Student: The target is the DUF2750 domain-containing protein from Acinetobacter gerneri: MKNPYQRKTSAKSKKSQSILSPKDAYIQFLNKICHQACVYSIYNNGWTISTLVSGERAFPFWQSETLARLVLQGQWADFEIREISFKDLIERVLPYIKQQHISVALDISPDGKYLPSNADSLMIDLKRYLYLLKRTDPQLFSNQVLPEPRKLRINF

The starting minibinder is: QEEELLKKALKKSKGYAKEAKKKFKGKNEAKPYLVPVKDKDGNLVNVKVYVIVEDGEVQMRAYLPSQ

Predicted starting complex, target first:
């Protein structure tokens, strides 16, 4: 069975482009936040829940502070970018998002495009990606910065 | 096609990425440029290209103007 999260080991990741396919962009997001062991969101007297074009409410995440800063304009100009550790993401933030029945929007860009997700899918995909990393880059787990994938609880 | 406009703008912006790598070494910055490219009808479209330096890596992200 094909592993949808498998990253080509020979692929060069020295260049990120806004024209990546949605699948490749999502894999890039997972790879980035796992390697850096954190993710970013925006805060203004509480975590900011964005309203998508559909009217749906979504918790935004960015793979980097710099990408989040690109959208700090207009109504978000004075918002604070805050780092969420991988541990907090797994143990507190995704459970909160699921409990509140809020969607997830990844890497919202200045043109308003984003990668849609949700708490359950993101947790499952992170767990599977960590299994991949355990095989391909096991040193990421020697510092105890990333959790062992078999210890992640999907029923949250 | 939107993708072709973005590719043209990225190609024209390579000099900005080289400059940013030198000037912003050790910094996390994103600098915007308006890059004119011609569409299929010959009209100029200003593509917004961000040159991003983050953690020693340089990347470019291109977007059509929203307004």
């Amino acid at each position: 069975m094909k592993n949808p999260y498998q990253r080509k080991t020979s692929a060069k990741s020295k260049k990120s482009q806004s024209i990546l396919s949605p699948k490749d962009a999502y894999i890039q997001f997972l790879n980035k936040i796992c390697h850096q062991a954190c993710v970013y969101s925006i805060y203004n007297n509480g975590w900011t829940i964005s309203t998508l074009v559909s009217g749906e409410r979504a918790f935004p995440f960015w793979q980097s502070e710099t990408l989040a800063r690109l959208v700090l304009q207009g109504q978000w100009a004075d918002f604070e970018i805050r780092e969420i550790s991988f541990k907090d993401l797994i143990e507190r933030v995704l459970p909160y998002i699921k409990q509140q029945h809020i969607s997830v929007a990844l890497d919202i860009s200045p043109d308003g495009k984003y990668l849609p997700s949700n708490a359950d899918s993101l947790m499952i995909d992170l767990k599977r990606y960590l299994y991949l990393l355990k095989r391909t880059d096991p040193q990421l787990f020697s510092n105890q910065v990333l959790p062992e994938p078999r210890k992640l609880r999907i029923n949250f | 096609q939107e993708e072709e406009l973005l590719k043209k703008a990225l190609k024209k912006s390579k000099g900005y990425a080289k400059e940013a790598k030198k000037k912003f070494k050790g910094k996390n910055e994103a600098k915007p440029y308006l890059v004119p490219v011609k569409d299929k009808d010959g009209n100029l479209v200003n593509v917004k290209v961000y040159v991003i330096v983050e953690d020693g890596e340089v990347q470019m992200r291109a977007y059509l103007p929203s307004q």

Tutor: Every structure and effect on binding here is computed from a model of the interface, rather than measured.

Student: Does Q59N/Y63R leave the binder's affinity intact?

Tutor: No, predicted affinity drops sharply. Binder Tyr63, on the third strand, rests against the target's Ser109, Pro110 and Asp111 loop, while nearby Gln59 has no lasting contact. The variant finds no reliable pose, perhaps because flexible arginine replaces a flat ring poorly.

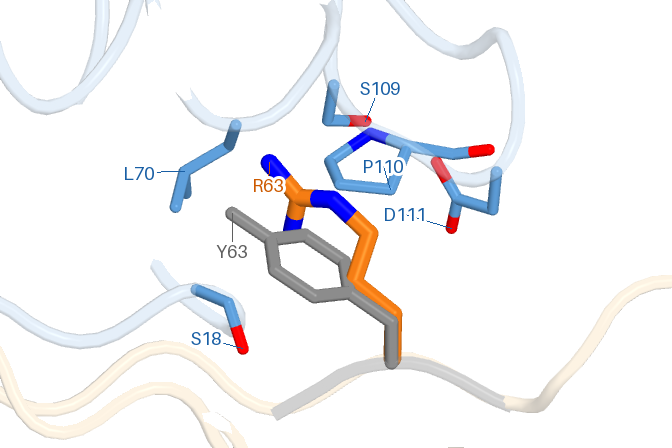
Y63R near target Ser109, Pro110 and Asp111, with the old side chain gray, the new one orange and target residues blue. Only one of the repeated predictions is pictured each time, with dashes for its possible hydrogen bonds; only those that persist from model to model count as bonds in the text.

Student: True or false: Y63R/S66A would cost the binder some binding.

Tutor: True, much of the predicted binding is lost, with no dependable placement. The binder's loop residue Ser66 has no stable contact to lose, so suspicion falls on the shared Y63R.

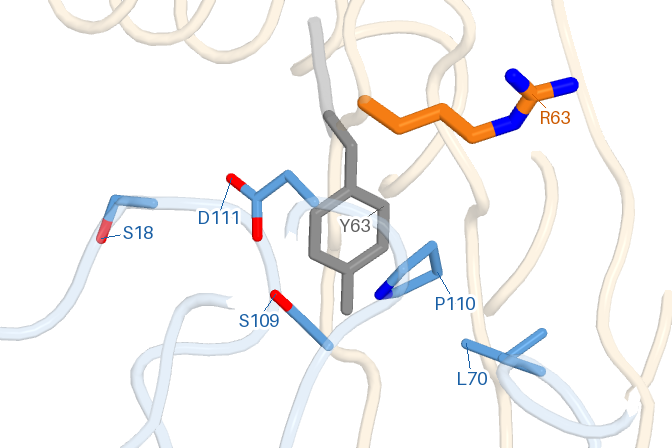
Y63R beside target Ser109, Pro110 and Asp111.

Student: What's A62E/Y63G likely to do to binding?

Tutor: Likely diminish it greatly, leaving the pose uncertain. Binder Ala62 only grazes target Ser18. Glutamate adds bulk and charge there, while glycine removes the neighboring ring and may loosen the strand.

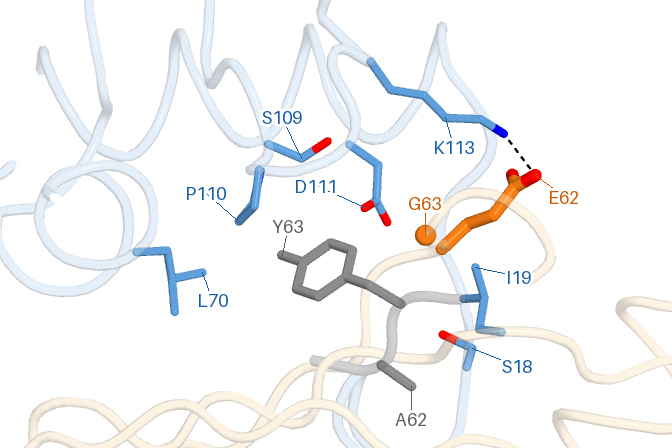
A62E/Y63G with target Ser18, Ser109 and Pro110.

Student: Is Q59E/R61V a better binder than the starting design?

Tutor: Yes, it's predicted to be better, and becomes the current lead. Binder Arg61, on the third strand, lay against target Ser18 and Leu67 and hydrogen-bonded to Gln28. In a different pose, Val61 brushes target Gln28, Gln63, Leu67 and Asp107, and binder Glu59 skims target Gln28 and Lys32. These light contacts hardly explain the gain, though removing the long arginine may permit a better fit.

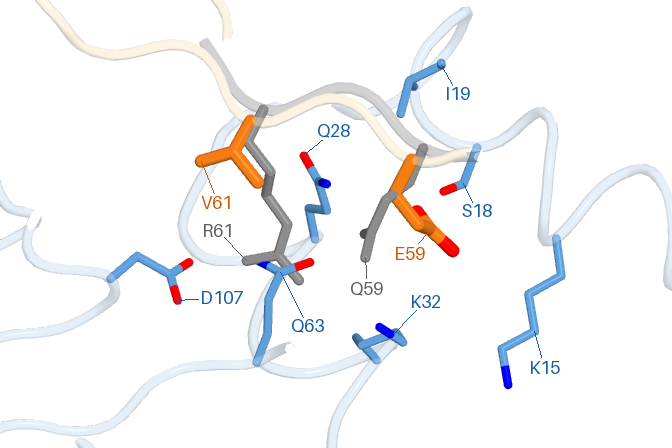
Q59E/R61V near target Gln28, Lys32, Gln63 and Asp107.

Student: What happens to binding in the K7E/V58T variant?

Tutor: It likely goes far down, with no convincing pose. Lys7, on the binder's first helix, leans on target Lys23, and binder Val58 has no persistent contact. Glutamate might be expected to suit a lysine neighbor, so the contacts leave this unexplained.

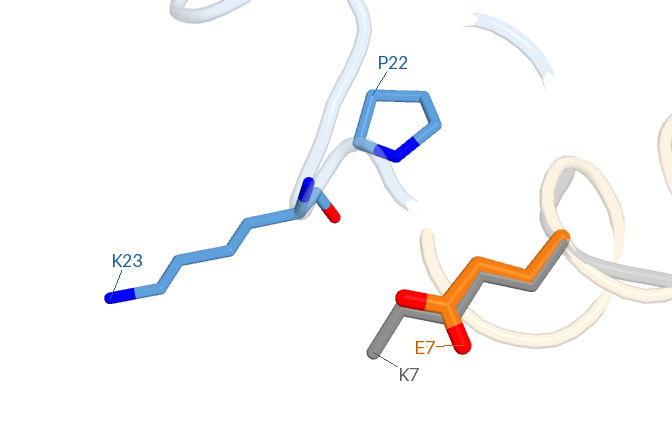
K7E beside target Pro22 and Lys23.

Student: Does affinity survive E57Q/E59K?

Tutor: No, modelled affinity plunges and the placement becomes unreliable. Binder Glu57 has no regular partner, but Glu59 sits near target Lys32, which could repel an incoming lysine.

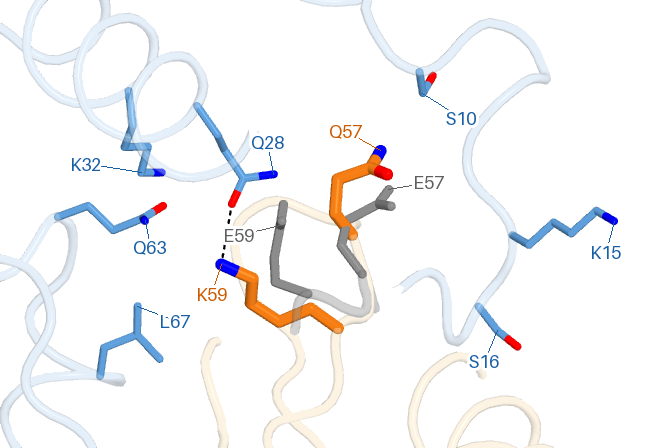
E57Q/E59K with target Gln28, Lys32 and Gln63.

Student: True or false: E29Q/Q67A would weaken binding.

Tutor: True, and the predicted loss is large. Binder position 29, on the first strand, grazes target Thr66 either way, but alanine cannot make the hydrogen bond from binder Gln67 to the backbone of target Tyr114. The pose shifts: binder Glu54 loses its bond to target Ser64 and its packing on Thr66, and binder Pro65 its backbone bond to target Lys113. Gln67 may anchor its loop.

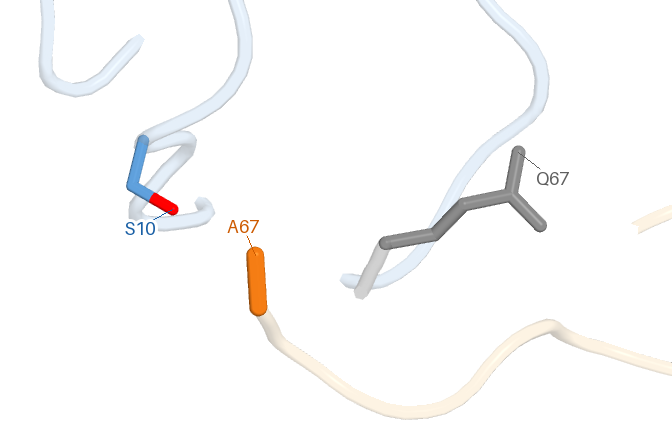
Q67A with target Ser10.

Student: What's N28I/E54S likely to do?

Tutor: Likely cut binding severely, with no trustworthy pose. Glu54, on the binder's second strand, forms a salt bridge with target Lys32 and hydrogen-bonds to Ser64, Thr66 and the backbone of Glu65 and Thr66. Serine lacks that reach and charge. The binder's loop residue Asn28 only brushes target Thr66 and Arg69, making it the lesser suspect.

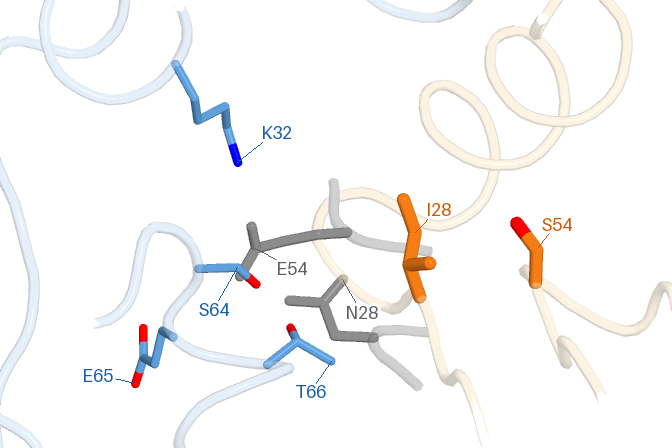
N28I/E54S with target Lys32, Ser64, Glu65 and Thr66.

Student: Is V53E/Y63E a better binder than the current lead?

Tutor: No, it's predicted to be far poorer, and has no clear placement. In the current lead, binder Tyr63 hydrogen-bonds to the backbone of target Asp107 and nestles against Ser109 and Lys113. Glutamate offers neither ring nor hydrogen-bond donor. Binder Val53 scarcely meets target Thr66, though a charge there could disturb its strand.

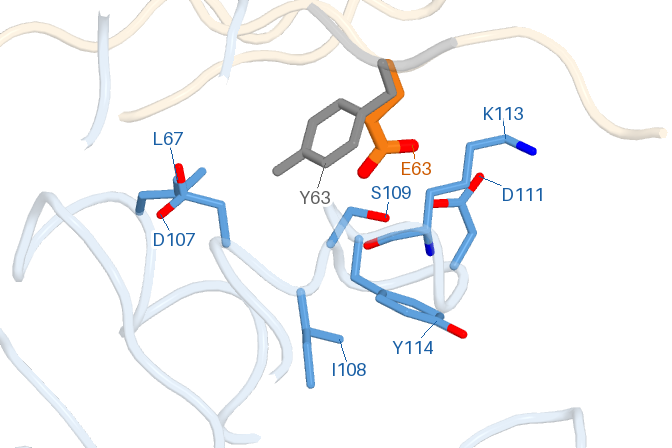
Y63E near target Asp107, Ser109 and Lys113.

Student: What happens to binding with E57N/E59Q?

Tutor: It likely goes up, making this the current lead. Binder position 57 still has no firm contact. With a shift in pose, the restored Gln59 hydrogen-bonds to target Lys32 and Gln63, where glutamate made only glancing contacts. An amide both donates and accepts hydrogen bonds, which may suit this pair.

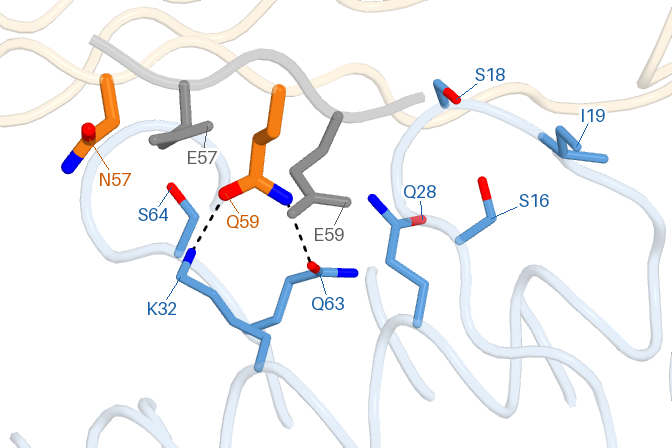
E57N/E59Q with target Gln28, Lys32 and Gln63.

Student: Does E3L/E54V leave affinity intact?

Tutor: No, computed affinity falls steeply, without a settled pose. Glu3, on the binder's first helix, lies against target Ser21 and Pro22. The likelier cause is valine at 54, whose side chain can form neither the salt bridge to target Lys32 nor the hydrogen bonds around Ser64.

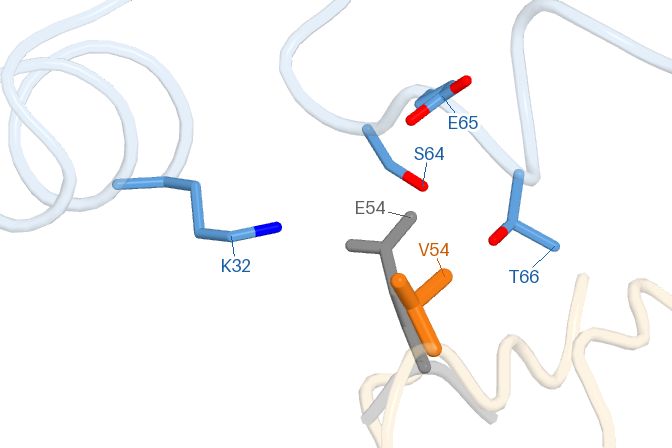
E54V beside target Lys32, Ser64 and Thr66.

Student: True or false: E2K/Y63H would cost some binding.

Tutor: True, predicted binding suffers badly and no reliable pose emerges. Binder Glu2 merely skims target Pro22. Histidine keeps a ring at 63 but may be too short to reach the backbone of target Asp107.

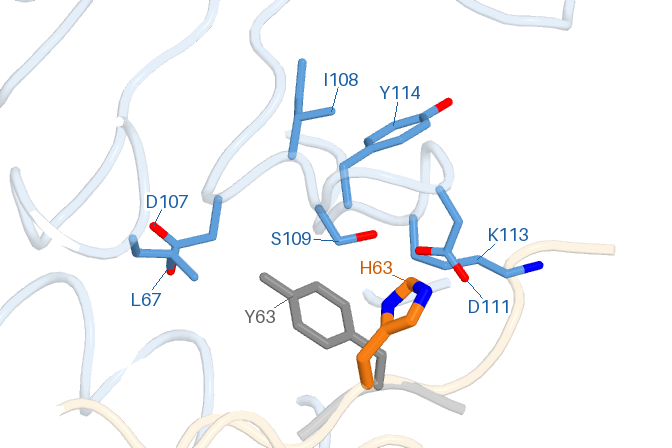
Y63H near target Asp107, Ser109 and Lys113.

Student: What's I52H/E54Q likely to do to binding?

Tutor: Likely reduce it drastically, leaving the placement in doubt. Ile52, on the binder's second strand, sits against target Thr66 and Leu67, where polar histidine may fit poorly. Glutamine at 54 keeps glutamate's length but lacks the charge for target Lys32.

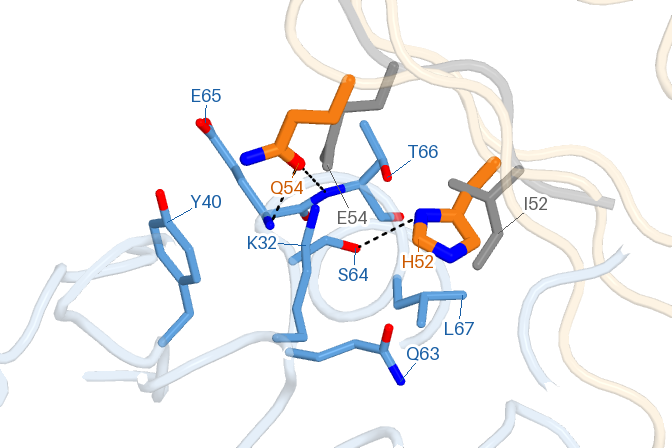
I52H/E54Q with target Lys32, Ser64, Thr66 and Leu67.

Student: Does I52Q/M60Y bind better than the current lead?

Tutor: No, it's expected to bind far worse. Binder Gln52 keeps target Leu67 and hydrogen-bonds to Ser64, but gives up packing on Thr66. Binder Met60's backbone bond to target Gln28 gives way to Tyr60 brushing Ile19 and Gln28. Although binder Asn28 gains a backbone bond to target Arg69, binder Tyr50 leaves target Leu67, and binder Glu54 loses its bonds to the target backbone. The new bonds apparently cannot compensate.

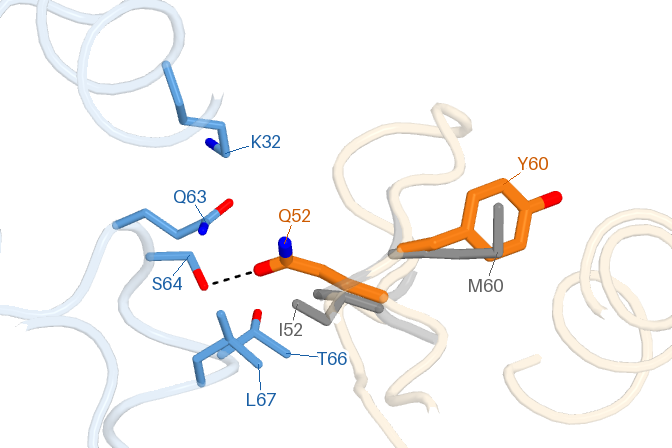
I52Q/M60Y near target Ser64, Thr66 and Leu67.

Student: What happens to binding in the L10K/Y63K variant?

Tutor: It likely goes down a long way, with no credible pose. Leu10, on the binder's first helix, lightly touches target Ser18 and Leu20. Both mutations swap a largely nonpolar side chain for a charged one, and Lys63 may also be repelled by target Lys113.

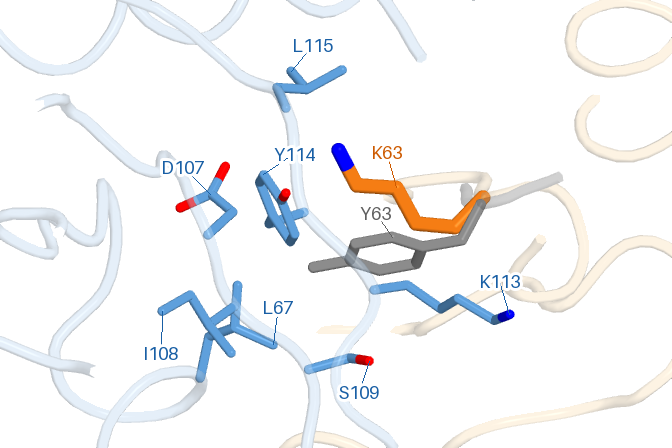
Y63K beside target Asp107, Ser109 and Lys113.

Student: Is affinity preserved with V61L/L64N?

Tutor: Predicted affinity actually increases, so this becomes the current lead. Binder Leu61 settles against target Asp107, which valine only grazed, plausibly through its longer reach. Binder loop position 64 skims target Lys113 as before. The gain comes despite binder Pro65 losing its backbone bond to that lysine.

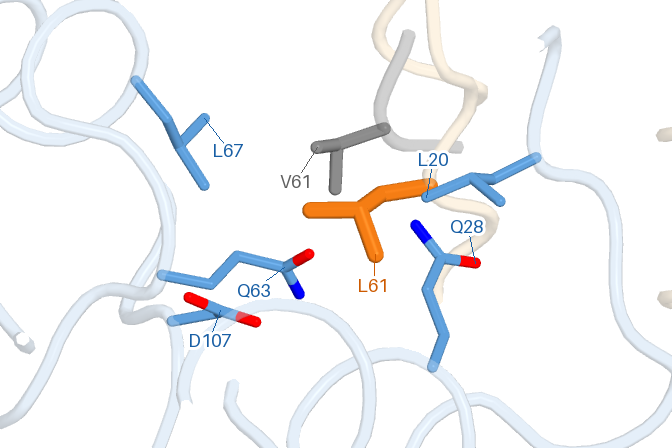
V61L near target Gln28, Leu67 and Asp107.

Student: True or false: A30K/Y63F would cost the binder some binding.

Tutor: True, the predicted loss is heavy and the pose undefined. Phenylalanine keeps the ring at binder position 63 but lacks the hydroxyl to bond with target Asp107's backbone. Ala30, on the binder's first strand, tucks against target Thr66 and Leu70, where lysine may not fit. Either could be responsible.

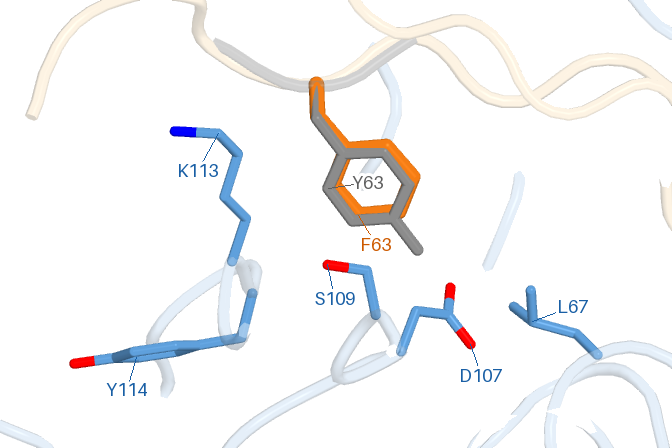
Y63F with target Asp107, Ser109 and Lys113.

Student: Which design comes out best?

Tutor: The V61L/L64N variant, predicted to bind far better than the start, with a confidently modelled interface. Overall it carries E57N/R61L/L64N: QEEELLKKALKKSKGYAKEAKKKFKGKNEAKPYLVPVKDKDGNLVNVKVYVIVEDGNVQMLAYNPSQ

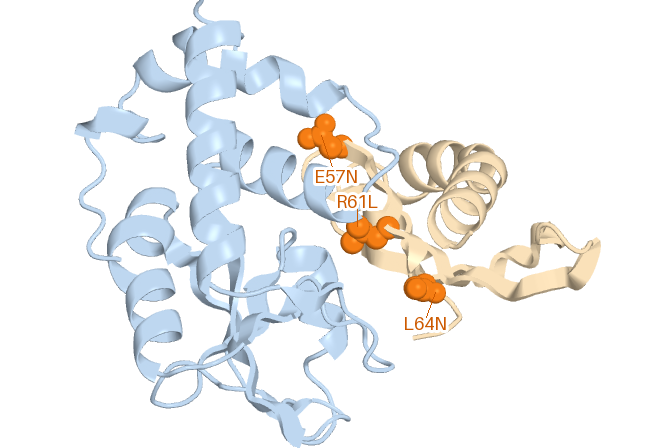
The final complex, with the target pale blue, the binder pale orange and side chains differing from the start as orange spheres.

Student: What does this target want from a binder?

Tutor: Mutations come in pairs here, so single-residue lessons are inferences. The predictions favor binder Glu54 and Gln59 for the polar patch around target Lys32, Gln63 and Ser64. Against the target helix bearing Thr66, Leu67 and Leu70, they favor binder Ala30, Tyr50 and Ile52, all largely nonpolar.

Along the target loop from Asp107 to Tyr114, they favor leucine at binder position 61, tyrosine's ring and hydroxyl at 63, and glutamine's amide at 67, with binder Lys48 forming a salt bridge to target Asp111. They disfavor replacing binder Tyr63 or Glu54, even with close relatives, putting polar residues at 52 or lysine at 30 or 59, and disrupting the bond from binder Met60's backbone to target Gln28.